Biochemist: This site on a sigma-70 factor of DNA-directed RNA polymerase, from Actinomycetes, mixes aromatic side chains and proline-rich loops with arginines. How does a binder cover the greasy parts while accommodating the charges?

The target sequence is: MRADREREYVAYVEASMVRLRRTAYHLSGNWHAAEDLVQETLAKLYQHWNRVRGVESIDGYVRKMLYRTFLAQTRRAWYRRIFLTTEPPDGPAPGARDPDDRLDLTAALARLPAGQRAVVTLRYLERLDVNETARVLGRSPGTVKSQTANALANLRTLLPGYRDEPRRAEAKG

The starting 83-residue minibinder is: MEELRKKVISLLRELKDDYAKAMKPVYAKRGGGGPEAYAEFLKQIDKNAKRYEKYIQNYTEEELRELLDELTVIALDDKAESQ

Computed backbone of the complex, before any changes:
Amino acid sequence: MRADREREYVAYVEASMVRLRRTAYHLSGNWHAAEDLVQETLAKLYQHWNRVRGVESIDGYVRKMLYRTFLAQTRRAWYRRIFLTTEPPDGPAPGARDPDDRLDLTAALARLPAGQRAVVTLRYLERLDVNETARVLGRSPGTVKSQTANALANLRTLLPGYRDEPRRAEAKG
Amino acid sequence: MEELRKKVISLLRELKDDYAKAMKPVYAKRGGGGPEAYAEFLKQIDKNAKRYEKYIQNYTEEELRELLDELTVIALDDKAESQ
Repeated sequence: MRADREREYVAYVEASMVRLRRTAYHLSGNWHAAEDLVQETLAKLYQHWNRVRGVESIDGYVRKMLYRTFLAQTRRAWYRRIFLTTEPPDGPAPGARDPDDRLDLTAALARLPAGQRAVVTLRYLERLDVNETARVLGRSPGTVKSQTANALANLRTLLPGYRDEPRRAEAKG
Repeated sequence: MEELRKKVISLLRELKDDYAKAMKPVYAKRGGGGPEAYAEFLKQIDKNAKRYEKYIQNYTEEELRELLDELTVIALDDKAESQ
């Protein structure tokens, strides 16, 4: 890569790093995994910089790259968990959580299946609509809608203090 | 529900086969262990997949739908990467 294009890459990374790390943290659930995700994404971006620097929306391209890299990482981890360990998967569950097991948002997101977590992050933290989310993830809008509904149902059981109406979180406002 | 469970198990078996194919070059590299390590890997994933299928027999319909959604996303990524 030529020196001027390399400086351009570095400038983009510096401008984007805080946003990328924050999104990666919400996706990955811990800073070690989030840094690994950012590093892999930035390595891919560097390899393709000559092409990516010319696209209509670099931020859009990098968002797609981050989310798809995340899904590839979780796919690899999922394969190891399912096929290389003896730990049993979750069996039938009562569905409800002990209220004393309250979670912050990131911990609650980490309990979601990766597809649900990616969808919720795009829909509500990045504020993309269903169709935009579908394009980023390479999924149908119907899949995005069902994953959103399932994710919100799960989050209602995982987040502390309320179920929307007469809840402590309302008291702040 | 029996059709949903069959679909989930079929997709799980497809993903196991895809994983086996993806790992073959990893075991073929220097330090990867070679054919004997790959054969043990194949036995391991087959055994664990069958154990997971037994757990799936006890999943509720809602658990099956959630698992199907997750497996479908993984399968789409695998097909996009399979060459």

Structural biologist: Its three helices lie against the target's W78, Y79, F83 and neighbors, with acids meeting the target's R75 and R139. All structures and binding effects here are computed, with no experimental test. The baseline is the best design so far.

Biochemist: Is L12V/D69R a weaker or stronger partner?

Structural biologist: Much weaker, the models predict. L12 packs against the target's W78 and F83, while D69 grazes its Q147 and N150. The variant has no reliable pose, so lost bulk and reversed charge are both only suspects.

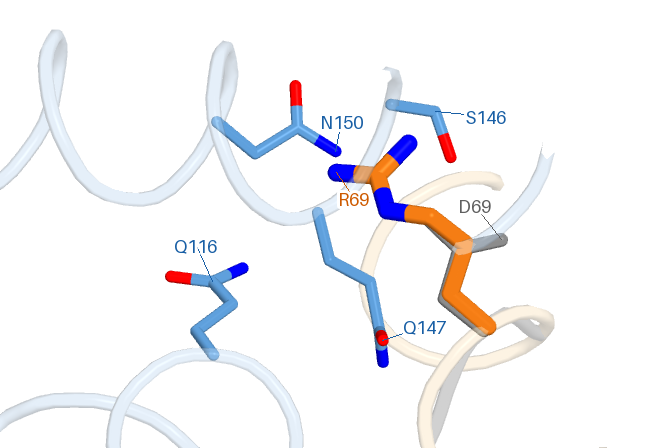
D69R overlaid on the earlier pose near target Q116, Q147 and N150, with the old side chain gray, the new orange and target residues blue. In every panel, a dashed line is a polar contact in that particular model; only those that persist from model to model count as bonds in the text.

Biochemist: What does A49G/I74Q do to binding?

Structural biologist: It strengthens predicted binding and becomes the baseline. Glycine in helix 2 nearly withdraws from the target's F83; glutamine in helix 3 keeps the target's W78 and Y79 but loses R75. Binder A80 gains target R139, and binder L12 loses W78. These contacts don't explain the improvement.

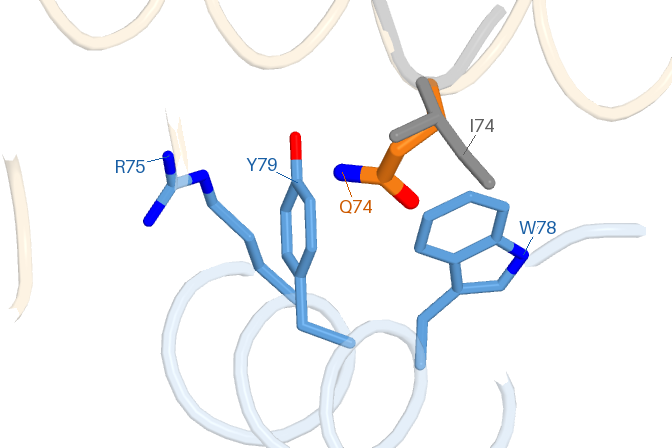
I74Q near target R75, W78 and Y79, with the old binder overlaid on the new pose.

Biochemist: Would V73D/D77F bind less well than the baseline?

Structural biologist: No, it is predicted to bind better, and both replacements stay. V73 makes only glancing contact, whereas aspartate hydrogen-bonds to the target's Q147 and the backbone of G115 and Q116. F77 trades a salt bridge and hydrogen bond for packing on the target's L71 and R139. Binder D69 also gains hydrogen bonds. Either replacement could carry the benefit.

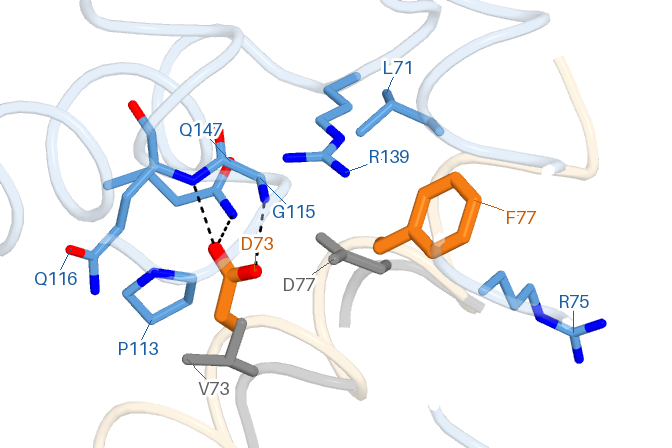
V73D/D77F among target L71, G115, Q116, R139 and Q147.

Biochemist: How does Y52K/L67Q/E70D/D78Q compare in affinity?

Structural biologist: Its predicted affinity falls far short. In the baseline, Y52 packs on the target's I82 and P89, E70 engages its W78 and R81, and D78 its R75 and Y79; L67 has no steady partner. The variant sits differently, with K52 and D70 pairing with target D36 and R76. New salt bridges apparently don't make up for the original arrangement.

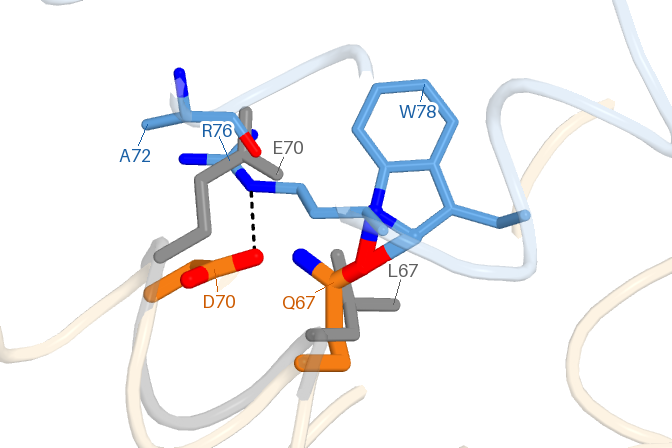
E70D and L67Q near target A72, R76 and W78, with the old binder overlaid on the new pose.

Biochemist: Is D69E affinity-enhancing, affinity-reducing or neutral?

Structural biologist: Sharply affinity-reducing, by prediction. Both acids hydrogen-bond to the target's Q116 and N154, although binder A80 loses its contact with target R139. The extra methylene may nudge helix 3, but the contacts hardly account for so large a drop.

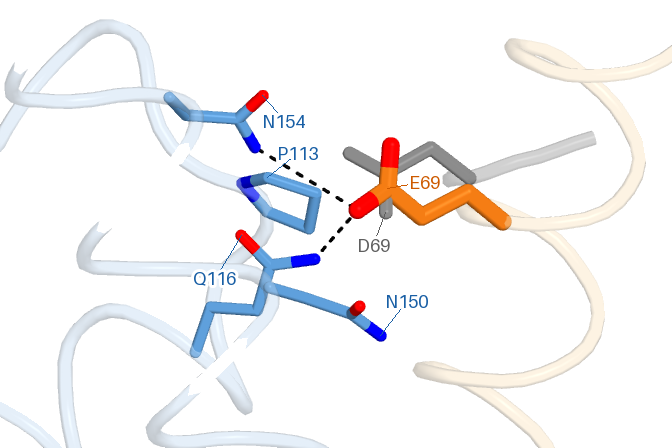
D69E beside target Q116, N150 and N154.

Biochemist: Where does Y52E/D78T land relative to the baseline?

Structural biologist: Far below it in the predictions, without a dependable pose. Glutamate removes the ring lying on the target's I82 and P89, and threonine cannot form D78's salt bridge with target R75. Either loss could matter.

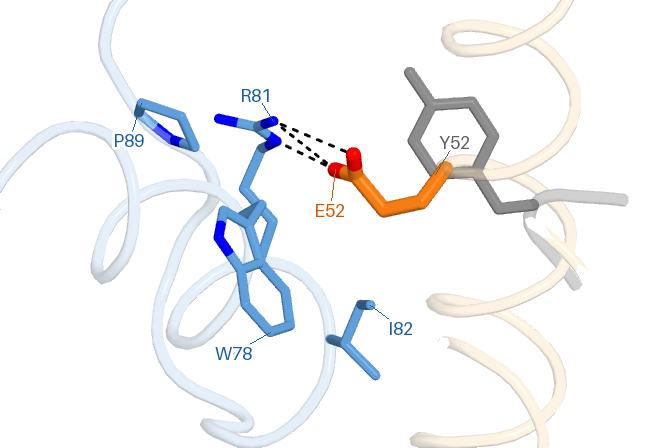
Y52E near target I82 and P89.

Biochemist: Does Q74I make a weaker or stronger partner?

Structural biologist: Stronger, the models suggest, so the original isoleucine returns to the baseline. Both side chains pack on the target's W78 and Y79, but a hydrocarbon probably suits those rings better than a partly buried amide. That hints that A49G drove the earlier gain, though the surrounding sequence has since changed.

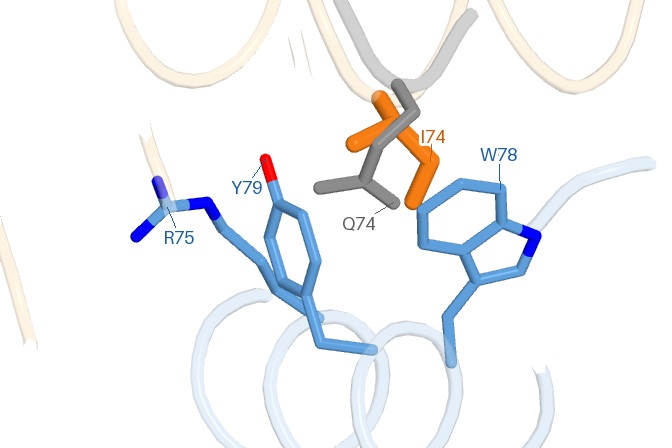
Q74I against target R75, W78 and Y79.

Biochemist: What does N48L/L67V do?

Structural biologist: It greatly weakens predicted binding, and no pose is convincing. N48 in helix 2 hydrogen-bonds to the target's backbone at F83 and T85, which leucine's side chain cannot do. L67 only brushes target P92, so I suspect N48L more, without being able to separate them.

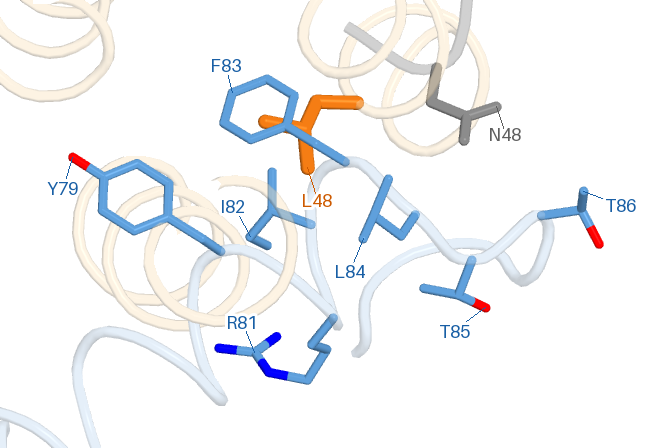
N48L overlaid on the earlier pose near target F83, L84 and T85.

Biochemist: Would E70F/L76F bind less well?

Structural biologist: Yes, far less well, as modeled. F70 reaches the target's P113 but gives up E70's hydrogen bond and packing with W78 and its salt bridge with R81. Position 76 swaps packing on target Q147 for a backbone hydrogen bond to R139, which binder A80 no longer touches. The rings seem poor compensation.

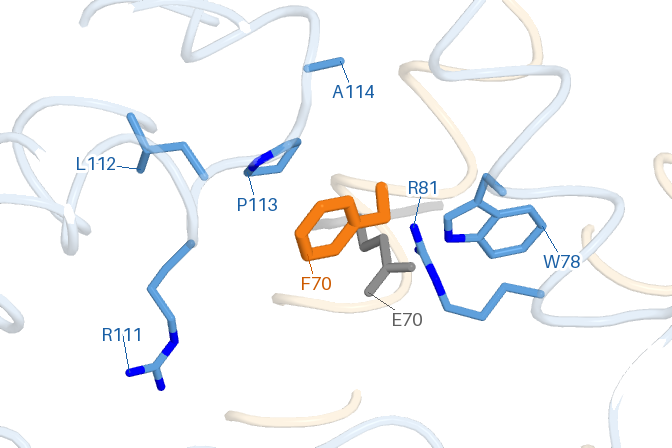
E70F near target W78, R81 and P113.

Biochemist: How does L12S/K16Q/E70L/A80E compare?

Structural biologist: It falls well short in predicted affinity, with no trustworthy pose. L12 and K16 in helix 1 normally rest on the target's F83, and A80 on its R139. The variant shortens both F83 partners, adds a charge at 80 and removes E70's carboxylate, so no single cause stands out.

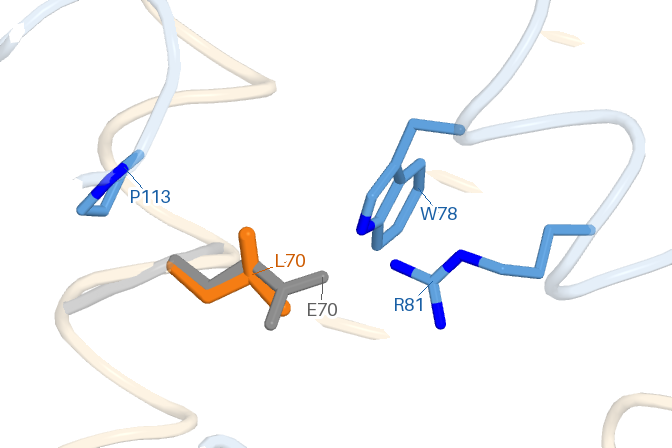
E70L overlaid on the earlier pose near target W78, R81 and P113.

Biochemist: How would you classify Y19D/E70Y?

Structural biologist: Strongly affinity-reducing in the models, and its placement is uncertain. Y19 spans the target's Y79, F83 and L84, a greasy surface ill suited to a small acid. Tyrosine at 70 can hydrogen-bond but cannot form a salt bridge with target R81. Both may contribute.

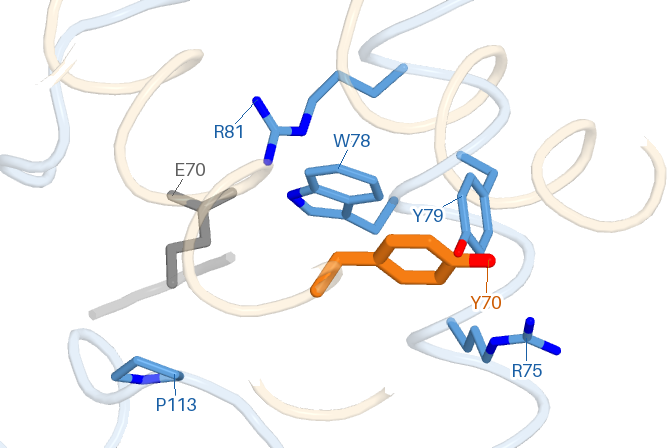
E70Y overlaid on the earlier pose near target W78, R81 and P113.

Biochemist: Where does L15V/I45L land?

Structural biologist: Below the baseline, by prediction. Position 15 still packs on the target's W78 and Y79, and position 45 on its F83. Unchanged partners leave the loss unexplained, though a shorter or differently branched side chain may fit less snugly.

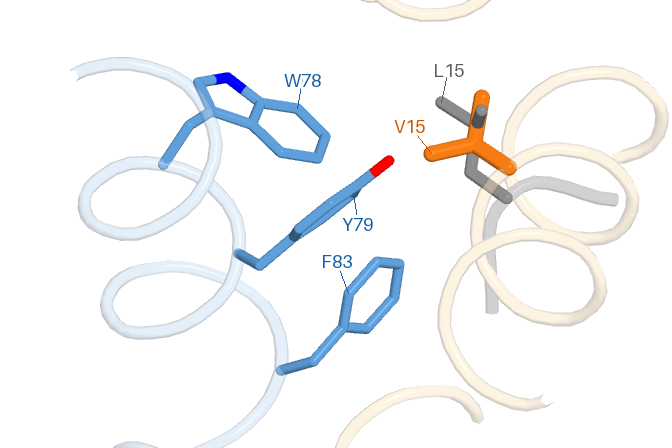
L15V beside target W78, Y79 and F83.

Biochemist: Is R51F/Y55W weaker or stronger?

Structural biologist: Much weaker, it appears from the models. In helix 2, F51 packs on the target's T86, which arginine only skims, and W55 keeps tyrosine's contacts with target P88 and P89. Binder E63 loses target P92. The new rings may displace this loop, but the contacts say little about why the penalty is so large.

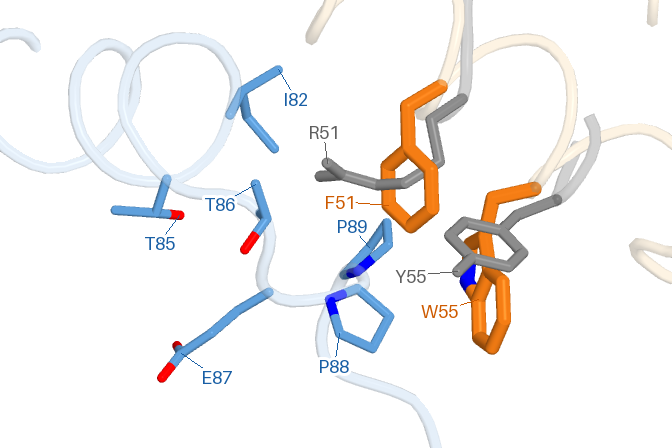
R51F/Y55W along target T86, P88 and P89.

Biochemist: What does L12H/F41R/L67I/L76F do to binding?

Structural biologist: It severely weakens predicted binding and leaves the pose unresolved. L12 and F41 pack on the target's F83 and L84, where histidine and arginine are plausibly too polar. L67 lightly meets target P92 and L76 rests on Q147, so those replacements could also contribute.

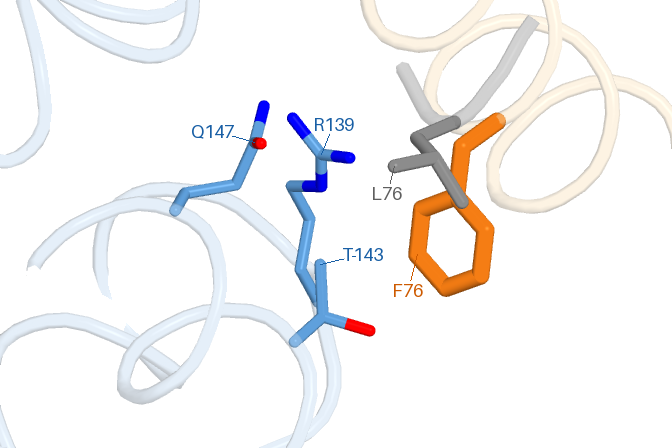
L76F near target R139, T143 and Q147.

Biochemist: Would L15F/K16R/E66Y/E81R bind less well than the baseline?

Structural biologist: No, better, according to the predictions, and all four are kept. E66 in helix 3 touches only the target's P92; tyrosine covers its P92, A93, P94, L112 and P113 and hydrogen-bonds to the L112 backbone. F15 exchanges target W78 for F83 while keeping Y79, and R16 stays on F83. Position 81 loses its salt bridge to target R68 and puts a positive charge near target R75. The tyrosine's broad contact is an attractive explanation, but no variant isolates it.

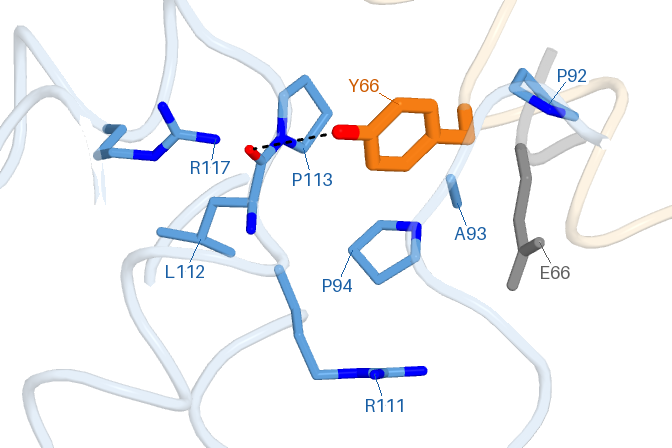
E66Y against target P92, A93, P94, L112 and P113.

Biochemist: Which design is best overall?

Structural biologist: That one, predicted to bind far better than the start, with a confidently modeled interface. It carries L15F/K16R/A49G/E66Y/V73D/D77F/E81R.

Its sequence is: MEELRKKVISLLREFRDDYAKAMKPVYAKRGGGGPEAYAEFLKQIDKNGKRYEKYIQNYTEEELRYLLDELTDIALFDKARSQ

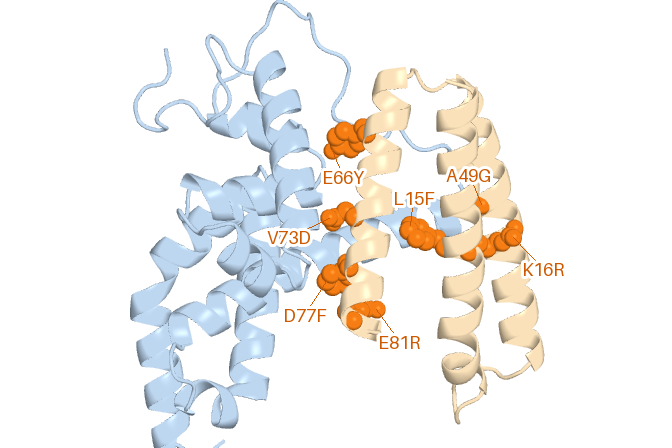
The final complex, with the target pale blue, the binder pale orange and side chains differing from the start as orange spheres.

Biochemist: What does this target want from a binder?

Structural biologist: The predictions favor nonpolar cover for the target's W78, Y79, I82 and F83, supplied by binder L12, F15, Y19, I45 and I74, with N48's amide meeting the backbone. They favor tyrosines at binder 52, 55 and 66 along the target's prolines, and phenylalanine at 77 beside its L71. Binder acids take the polar partners: D69 meets target Q116, E70 the A114 backbone beside W78, D73 both R139 and Q147, and D78 pairs with R75.

Single replacements argue against glutamate at 69 and glutamine at 74. Less certainly, since these come in combinations, the models disfavor shrinking or making polar the aromatic patch's greasy partners, replacing N48, Y52, E70 or D78, and adding larger rings at 51, 55 or 76.